# Interface variants of a minibinder against a Streptomyces anti-sigma factor antagonist

The target was an anti-sigma factor antagonist from Streptomyces, with the sequence: MPETHEPSAPAPAAGPTVLALPGEIDLATVPALSARLDALTARPRPDLVLDLRPTEFIDCAGLGVLCRARNRVLARRGRLRLVTDSARFLRMLRVTGLGGVFEVQPRLPDLPAGTYSRC

The starting design was a minibinder of 66 residues: PKRFDLSKLTPEEREEFDRLFGGNIYDNVNTPEKAKELAEIIIEGLEEKDPKKAKRLRELVEKANQ

Backbone model:
């Protein structure tokens, strides 16, 4: 099909949603975080960056909520990136068999100029 | 030997273990070596925020490995 279709309007501030997760991601905090992540991934092609650099602790429940978010993102053909260089977190991913599962990087991605300034 | 033998814990100790560990033991953690490593990772993190919980989780892990 020859397609000259233009999007009806480009989004003025296209770019990923960036969410920093300070403090603990554990059994006590996961219910609220899971609800937040479910909302952020309840759209077509969600593009989400979770900044874990301020995260001070994560347990197995925390890994579970990250896995849930990933599964939701993949089901909608989106993208999930985790930002951390924590050796402890990377060890946890390897031990649990998740070492190749997440896209992990040490710094935030370069963001389009409009992503931040619109907030 | 298996990962953790939680049958060595009393029911109260089992609940305590689940709260401290985060409640989920992943199926890929299927050897004693992987289970010990995961526990140590969690204990290291707890030592920074709540040393009493870290000490307690270490005690429960040691009991489950007897």
């Amino acid at each position: 099909m020859p397609e000259t279709h233009e999007p009806s309007a480009p989004a003025p501030a296209a770019g990923p949603t960036v969410l920093a997760l300070p403090g603990e991601i554990d059994l006590a905090t996961v219910p609220a975080l899971s609800a937040r992540l479910d909302a952020l991934t309840a759209r077509p092609r969600p593009d989400l960056v979770l900044d874990l650099r301020p995260t001070e602790f994560i347990d197995c429940a925390g890994l579970g909520v990250l896995c849930r978010a990933r599964n939701r993102v993949l089901a909608r053909r989106g993208r999930l990136r985790l930002v951390t260089d924590s050796a402890r977190f990377l060890r946890m991913l390897r031990v649990t068999g998740l070492g190749g599962v997440f896209e992990v990087q040490p710094r935030l991605p370069d963001l389009p100029a409009g992503t931040y300034s619109r907030c | 030997p298996k990962r953790f033998d939680l049958s060595k814990l009393t029911p109260e100790e089992r609940e305590e273990f689940d709260r401290l560990f985060g409640g989920n033991i992943y199926d890929n953690v299927n050897t004693p070596e992987k289970a010990k490593e995961l526990a140590e990772i969690i204990i290291e993190g707890l030592e920074e925020k709540d040393p009493k919980k870290a000490k307690r989780l270490r005690e429960l892990v040691e009991k489950a490995n007897q």

The site on the target combined loop residues, including Glu24, Leu27 and Glu56 to Asp59, with helical segments spanning Cys60 to Gly64 and Arg88 to Thr96. Its middle, around Phe57, Cys60, Met92 and Val95, was largely nonpolar, with acidic residues at one edge and Arg88 and Arg91 at another. The starting binder laid its second helix across this surface, while its first helix and the connecting loop met target Cys60 and Ala61.

All structures and binding effects described here were predicted computationally, and none was measured. Each round compared a variant with the template, the best design up to that point, and mutations were carried forward only where stated.

## The second helix and the connecting loop

Round 1 tested E44D in the binder's second helix, where Glu44 formed a salt bridge with target Arg91. The variant was expected to bind about as well as the template. Asp44 paired with target Arg88 in place of binder Glu48, and binder Glu37 took over Arg91, which suggested that these acidic residues could exchange partners at little cost.

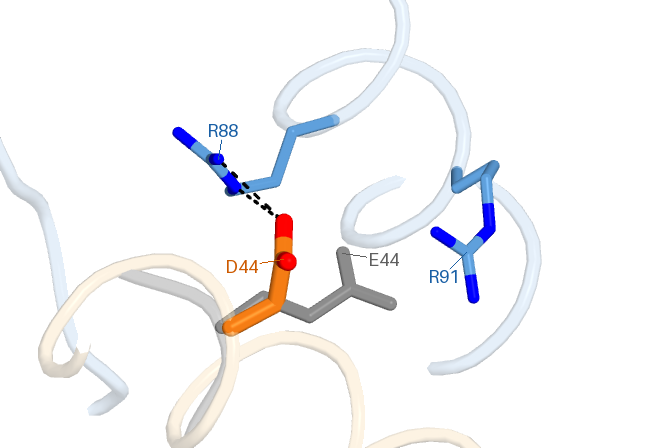
E44D is shown with the old side chain in gray, the new one in orange, and target Arg88 and Arg91 in blue. Each close-up shows one of several predicted models, with close polar atoms joined by dashes; the text counts only contacts that most of the models share.

In round 2, K49R replaced a lysine further along that helix, which lay against target Glu24 and Phe57 and paired with Asp26. The result was expected to be a stronger binder and became the template. Arg49 kept the packing, extended it to target Glu56, and traded the Asp26 salt bridge for bridges to Glu24 and Glu56. Among other shifts, binder Phe21 gained a backbone hydrogen bond to target Cys60. The broad guanidinium group may have suited this acidic edge, although the gain could also have arisen elsewhere.

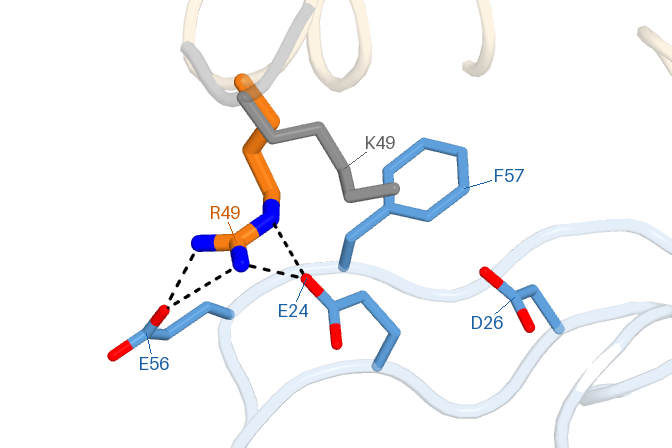
K49R is shown with target Glu24, Asp26, Glu56 and Phe57.

Round 3 combined G22E and N28V in the binder's loop, where Gly22 made a backbone hydrogen bond to target Ala61 and Asn28 touched target Cys60. A weaker binder was expected. Glu22 contacted target Leu27 and hydrogen-bonded to its backbone but sat near the like charge of Asp59, while Val28 met target Cys60 and Thr96. The backbone bonds to Cys60 and Ala61 both disappeared. Their loss and the charge repulsion were plausible causes, though the two mutations could not be judged separately.

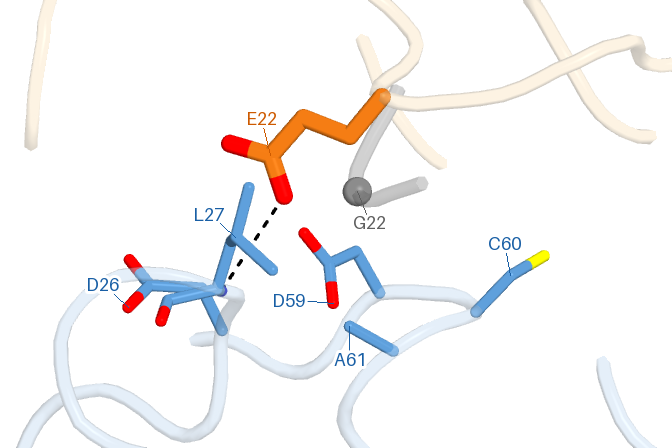
G22E is shown with target Asp26, Leu27, Asp59, Cys60 and Ala61.

The mutation in round 4, I42Q, altered a second-helix residue that rested on target Phe57 and Asp59. This variant was expected to be a much weaker binder. Gln42 retained only Phe57, and target Cys60 lost its hydrogen bond with binder Phe21 and its contact with binder Asn28. A polar amide was probably a poor substitute for branched hydrocarbon beside the aromatic ring.

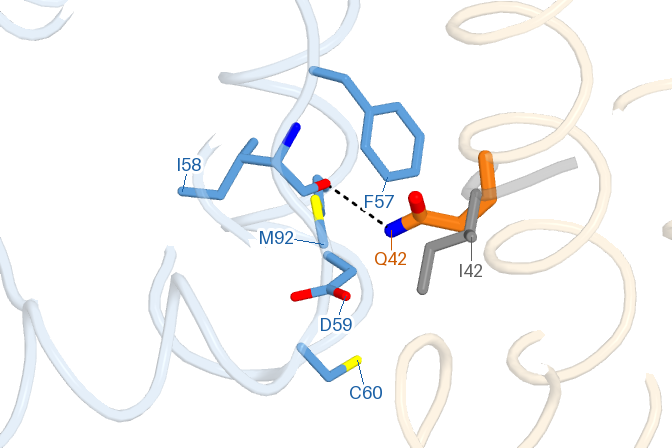
I42Q is shown with target Phe57, Ile58, Asp59, Cys60 and Met92.

Round 5 introduced R49Y, removing the arginine that bridged target Glu24 and Glu56 and leaned on Phe57. Predicted binding was essentially unchanged. Tyr49 touched all three residues and hydrogen-bonded to Glu24, so the salt bridges appeared replaceable. The backbone bond from binder Phe21 to target Cys60 was also lost without evident penalty.

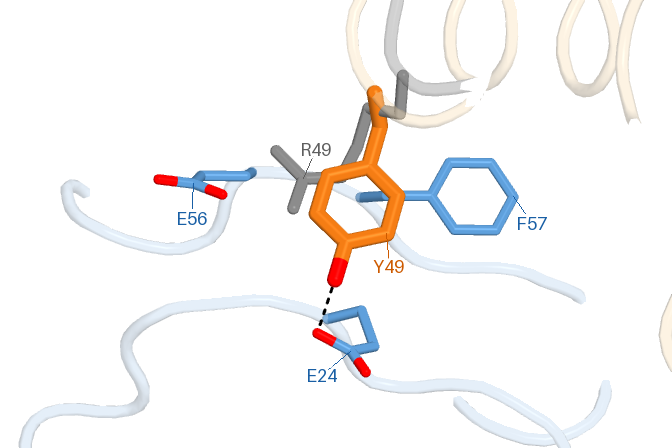
R49Y is shown with target Glu24, Glu56 and Phe57.

Round 6 paired K34Y, at a second-helix lysine that only grazed target Val95, with R49H at the same bridging arginine. The variant was expected to match the template. Tyr34 reached target Thr96, while His49 lay against target Glu24 and Phe57 and hydrogen-bonded to the former. Both changes seemed tolerated, although opposing effects could have cancelled.

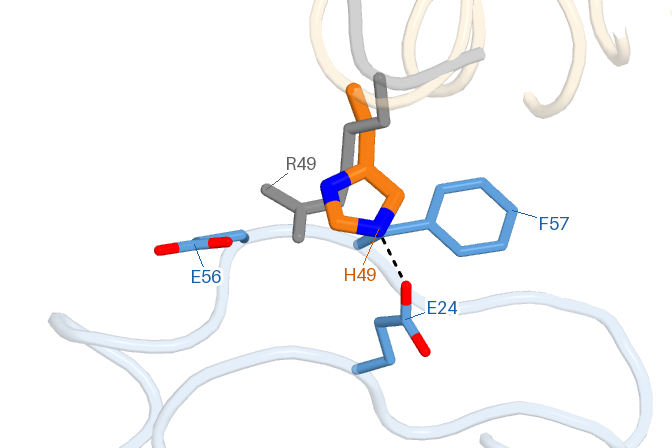
R49H is shown with target Glu24, Glu56 and Phe57.

## The surfaces around target Cys60 and Met92

In round 7, N28F changed the loop asparagine whose only target partner was Cys60. This design was expected to be a stronger binder, and the mutation joined K49R in the template. Phe28 covered target Cys60, Leu63 and Gly64; binder Val29 gained target Val95, while binder Leu38 lost target Met92. Because glycine has no side chain, the helix surface at Gly64 probably offered room for a ring to lie close and bury nonpolar area.

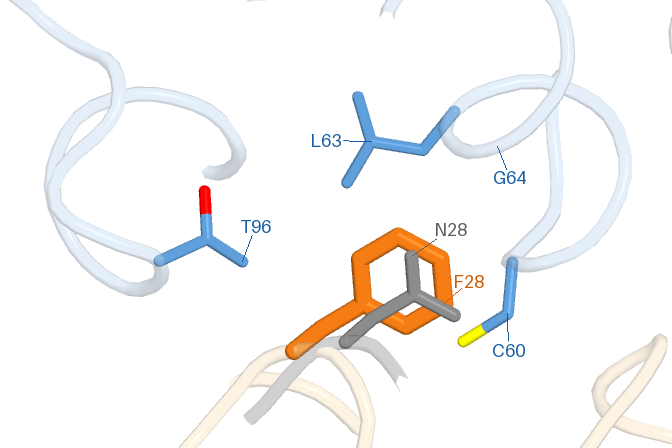
N28F is shown with target Cys60, Leu63, Gly64 and Thr96.

Round 8 examined I41L at a second-helix position in contact with target Arg88, Arg91, Met92 and Val95. Neither a stronger nor a weaker binder was expected. Leu41 kept all but Val95, and the salt bridges from binder Glu44 and Glu48 lapsed. New packing of binder Ile25 on target Cys60, and of binder Leu38 on target Met92, may have compensated.

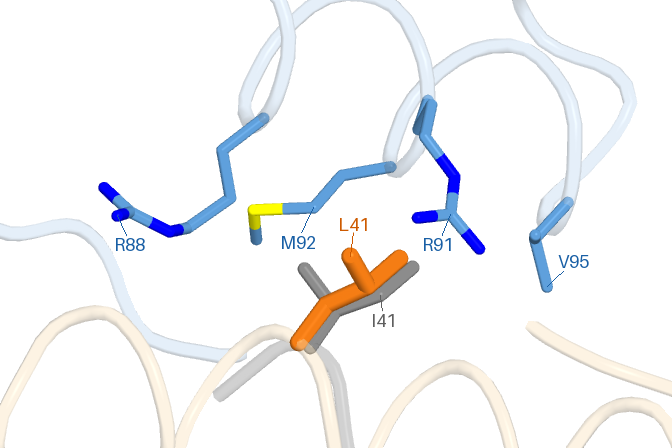
I41L is shown with target Arg88, Arg91, Met92 and Val95.

Round 9 applied G22I to the glycine whose backbone bonded to target Ala61. The prediction was for a weaker binder. Ile22 touched target Leu27, but the backbone bonds to Cys60 and Ala61 were lost, and binder Phe28 withdrew from target Leu63 and Gly64. Since both charged and nonpolar replacements were accompanied by loss of these bonds, the close approach of the loop probably depended on glycine's small size or conformational freedom.

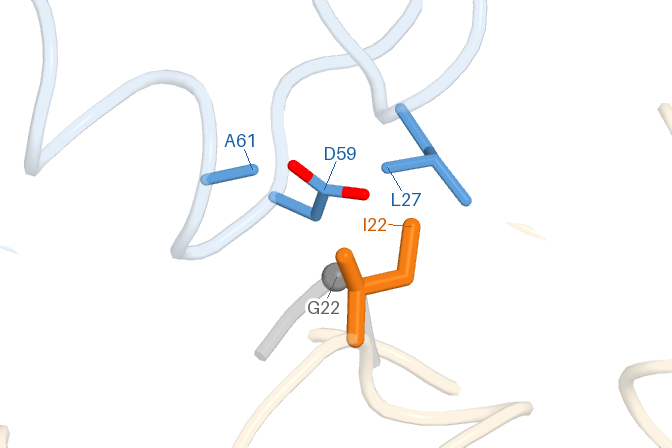
G22I is shown with target Leu27, Asp59 and Ala61.

## The periphery of the interface

Round 10 made the mutation D5N near the binder's amino terminus, where Asp5 had no persistent target contact. Expected binding stayed at the template's level. Asn5 likewise stood clear of the target, which probably explained the indifference, and loss of the bridge between binder Glu48 and target Arg88 had no apparent cost.

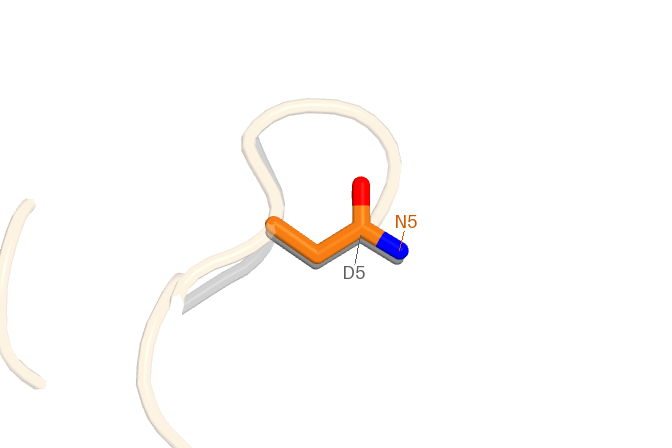
D5N is shown with no target residue near enough to be drawn.

In round 11, R19I replaced a first-helix arginine that merely brushed target Leu27. A comparable binder was expected. Ile19 made equally marginal contact, apparently too little for its nonpolar character to matter.

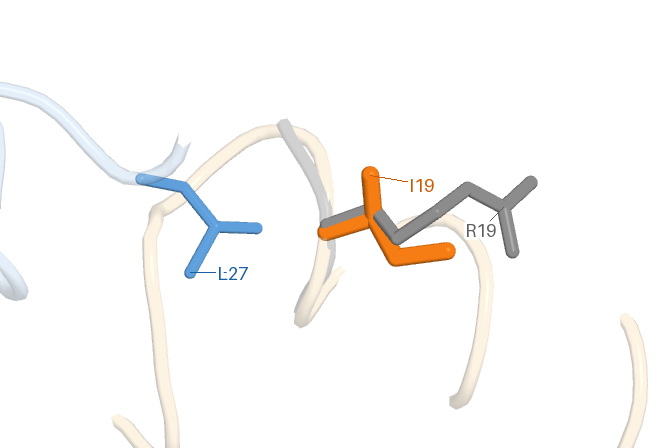
R19I is shown with target Leu27.

Round 12 tested R49I at the arginine spanning target Glu24, Glu56 and Phe57. The variant was expected to bind much as the template did. Ile49 rested on Glu24 and Phe57 without salt bridges, again suggesting that charge pairing was dispensable. The original lysine had touched both residues too, so the contacts did not explain its lower ranking.

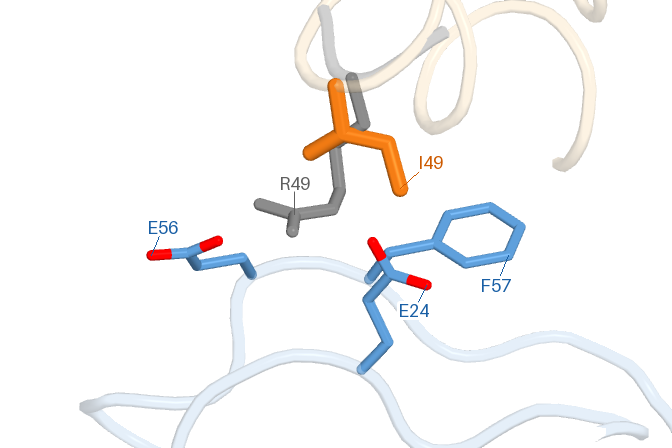
R49I is shown with target Glu24, Glu56 and Phe57.

## The helix positions facing target Cys60 and Val95

Round 13 introduced F21W in the first helix, where Phe21 both packed against target Cys60 and shared a backbone hydrogen bond with it. A far weaker binder was expected. Trp21 still touched Cys60, but the hydrogen bond was gone, as was the bridge from binder Glu48 to target Arg88. Each had been lost harmlessly before, so poor accommodation of the larger indole ring was a likelier cause than either loss alone.

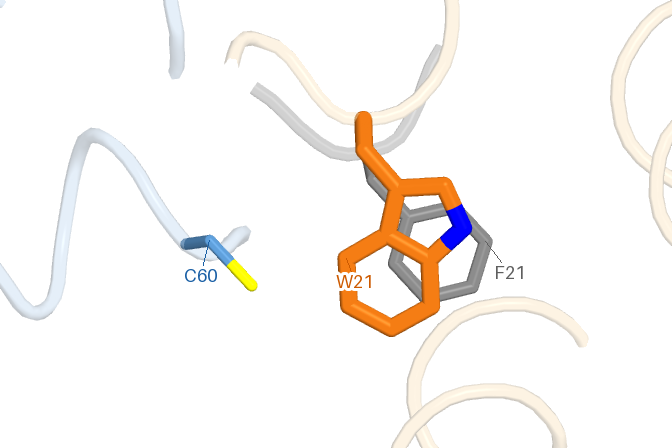
F21W is shown with target Cys60.

Round 14 combined F21W, at that same Cys60 contact, with I25M at a loop position lacking a stable target partner. This variant too was expected to be much weaker. Trp21 again lacked the backbone bond, and Met25 did not engage the target. Neither the methionine nor a new contact between binder Phe28 and target Thr96 appeared to offset the tryptophan.

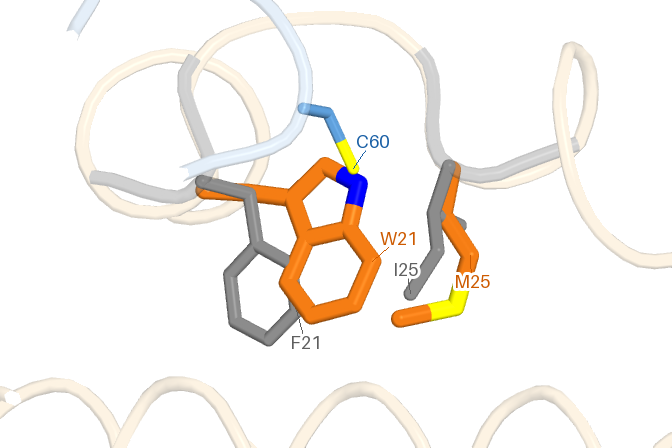
F21W and I25M are shown with target Cys60.

In round 15, K34S shortened a lysine that, in this template, lay against target Val95. No appreciable change in binding was predicted. Ser34 scarcely reached Val95, while binder Phe28 gained target Thr96 and binder Glu37 paired with target Arg91. The lysine's contact thus seemed minor or easily replaced.

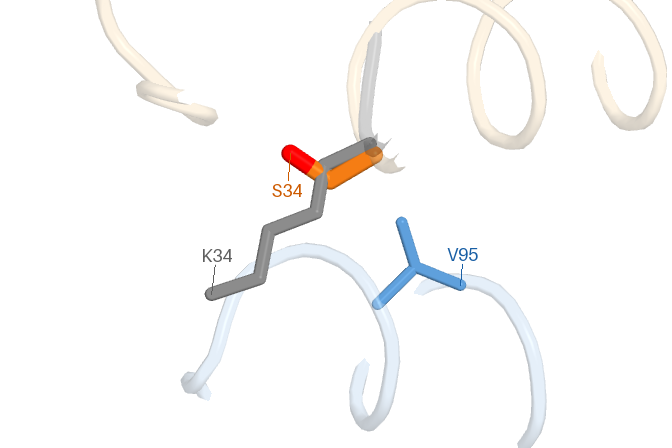
K34S is shown with target Val95.

Round 16 brought together F21V, at the phenylalanine bonded to target Cys60, and E37L, at a second-helix glutamate resting on target Val95. The pair was expected to give a stronger binder, and both mutations entered the template. Val21 preserved the packing and backbone bond at Cys60, Leu37 stayed on Val95, and binder Leu38 regained target Met92. Leucine plausibly suited its nonpolar neighbour better, and valine may have eased the fit at Cys60, but neither mutation was tested alone.

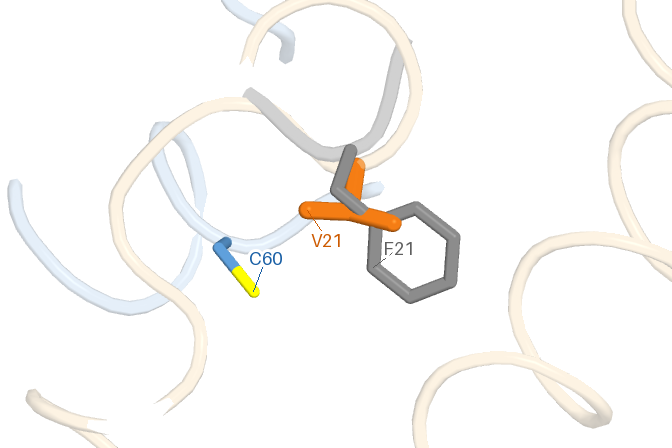
F21V is shown with target Cys60.

## The contacts near target Phe57 and Val95

Round 17 tested R49H by itself, again replacing the arginine that engaged target Glu24, Glu56 and Phe57. The design was expected to be a binder of similar strength. His49 kept only Phe57; binder Arg19 settled against target Leu27, and binder Val21 lost its packing on target Cys60. Contact between position 49 and the two glutamates therefore appeared optional.

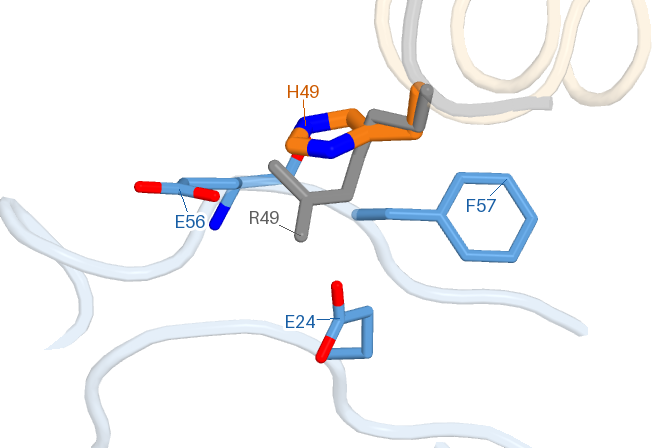
R49H is shown beside target Glu24, Glu56 and Phe57.

In round 18, V29T placed a hydroxyl group on a loop residue that touched target Val95 and Thr96. Predicted binding remained about level. Thr29 only skimmed those residues, and binder Lys34 also left Val95. Contacts gained between binder Phe28 and target Thr96, and between binder Glu44 and target Arg88, may have balanced these losses.

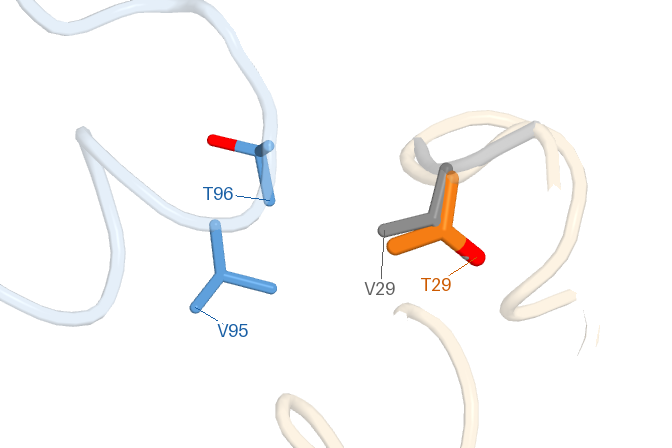
V29T is shown with target Val95 and Thr96.

Round 19 combined K34L, at the lysine on target Val95, with I41R, at the isoleucine lying among target Arg88, Arg91, Met92 and Val95. The variant was expected to be a weaker binder. Leu34 maintained the Val95 contact, whereas Arg41 kept only Arg91 and Met92 and brought its positive charge close to Arg91. Repulsion and reduced packing at position 41 were the likelier causes, given the tolerance seen at position 34, although the two mutations were not separated.

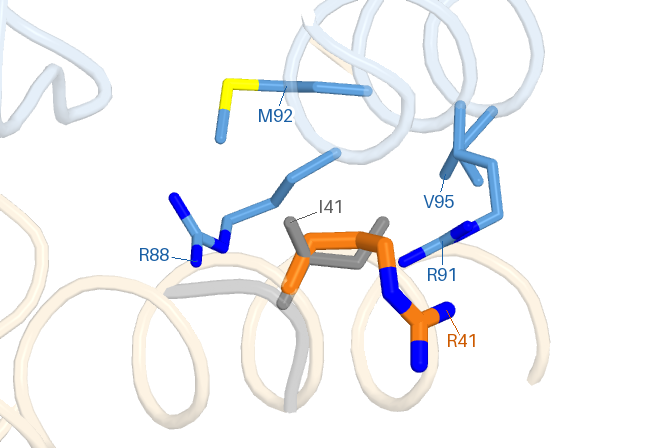
I41R is shown with target Arg88, Arg91, Met92 and Val95.

## The interface as a whole

The highest-ranked design was the template established in round 16, carrying F21V, N28F, E37L and K49R. It was expected to be a much stronger binder than the starting design, and its interface was predicted with confidence.

Its sequence was: PKRFDLSKLTPEEREEFDRLVGGNIYDFVNTPEKAKLLAEIIIEGLEERDPKKAKRLRELVEKANQ

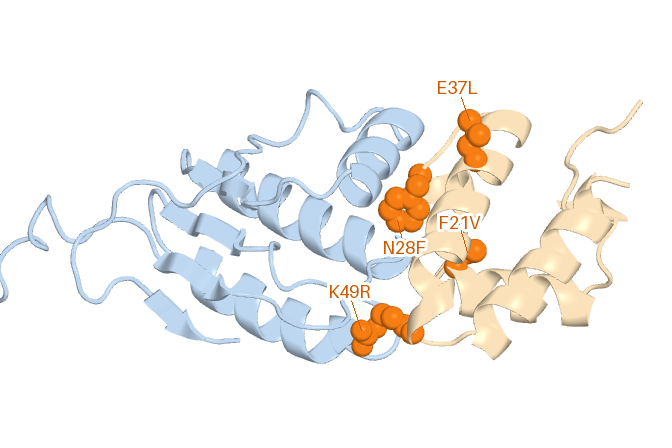
The final complex is shown with the target in pale blue, the binder in pale orange, and the side chains that differ from the start as orange spheres.

Around target Cys60 to Gly64, the predictions favored a close backbone approach, with glycine at binder position 22 and an aromatic ring at 28. Position 21 accommodated phenylalanine or valine, the latter ranking best in combination with Leu37. Along the second helix, they favored aliphatic side chains: Ile42 against target Phe57, isoleucine or leucine at 41 against target Met92, and Leu37 against target Val95. Binder Leu38 and Leu46 completed this face but were never varied.

At binder position 49, arginine was preferred to lysine, yet tyrosine, histidine and isoleucine did about as well as arginine, all remaining on target Phe57. Binder positions 5, 19, 29, 34 and 44 tolerated changes, and individual salt bridges seemed to count for little. The predictions argued against tryptophan at 21, a bulky replacement for Gly22, a polar amide at 42 and, less certainly, a positive charge at 41 beside target Arg91.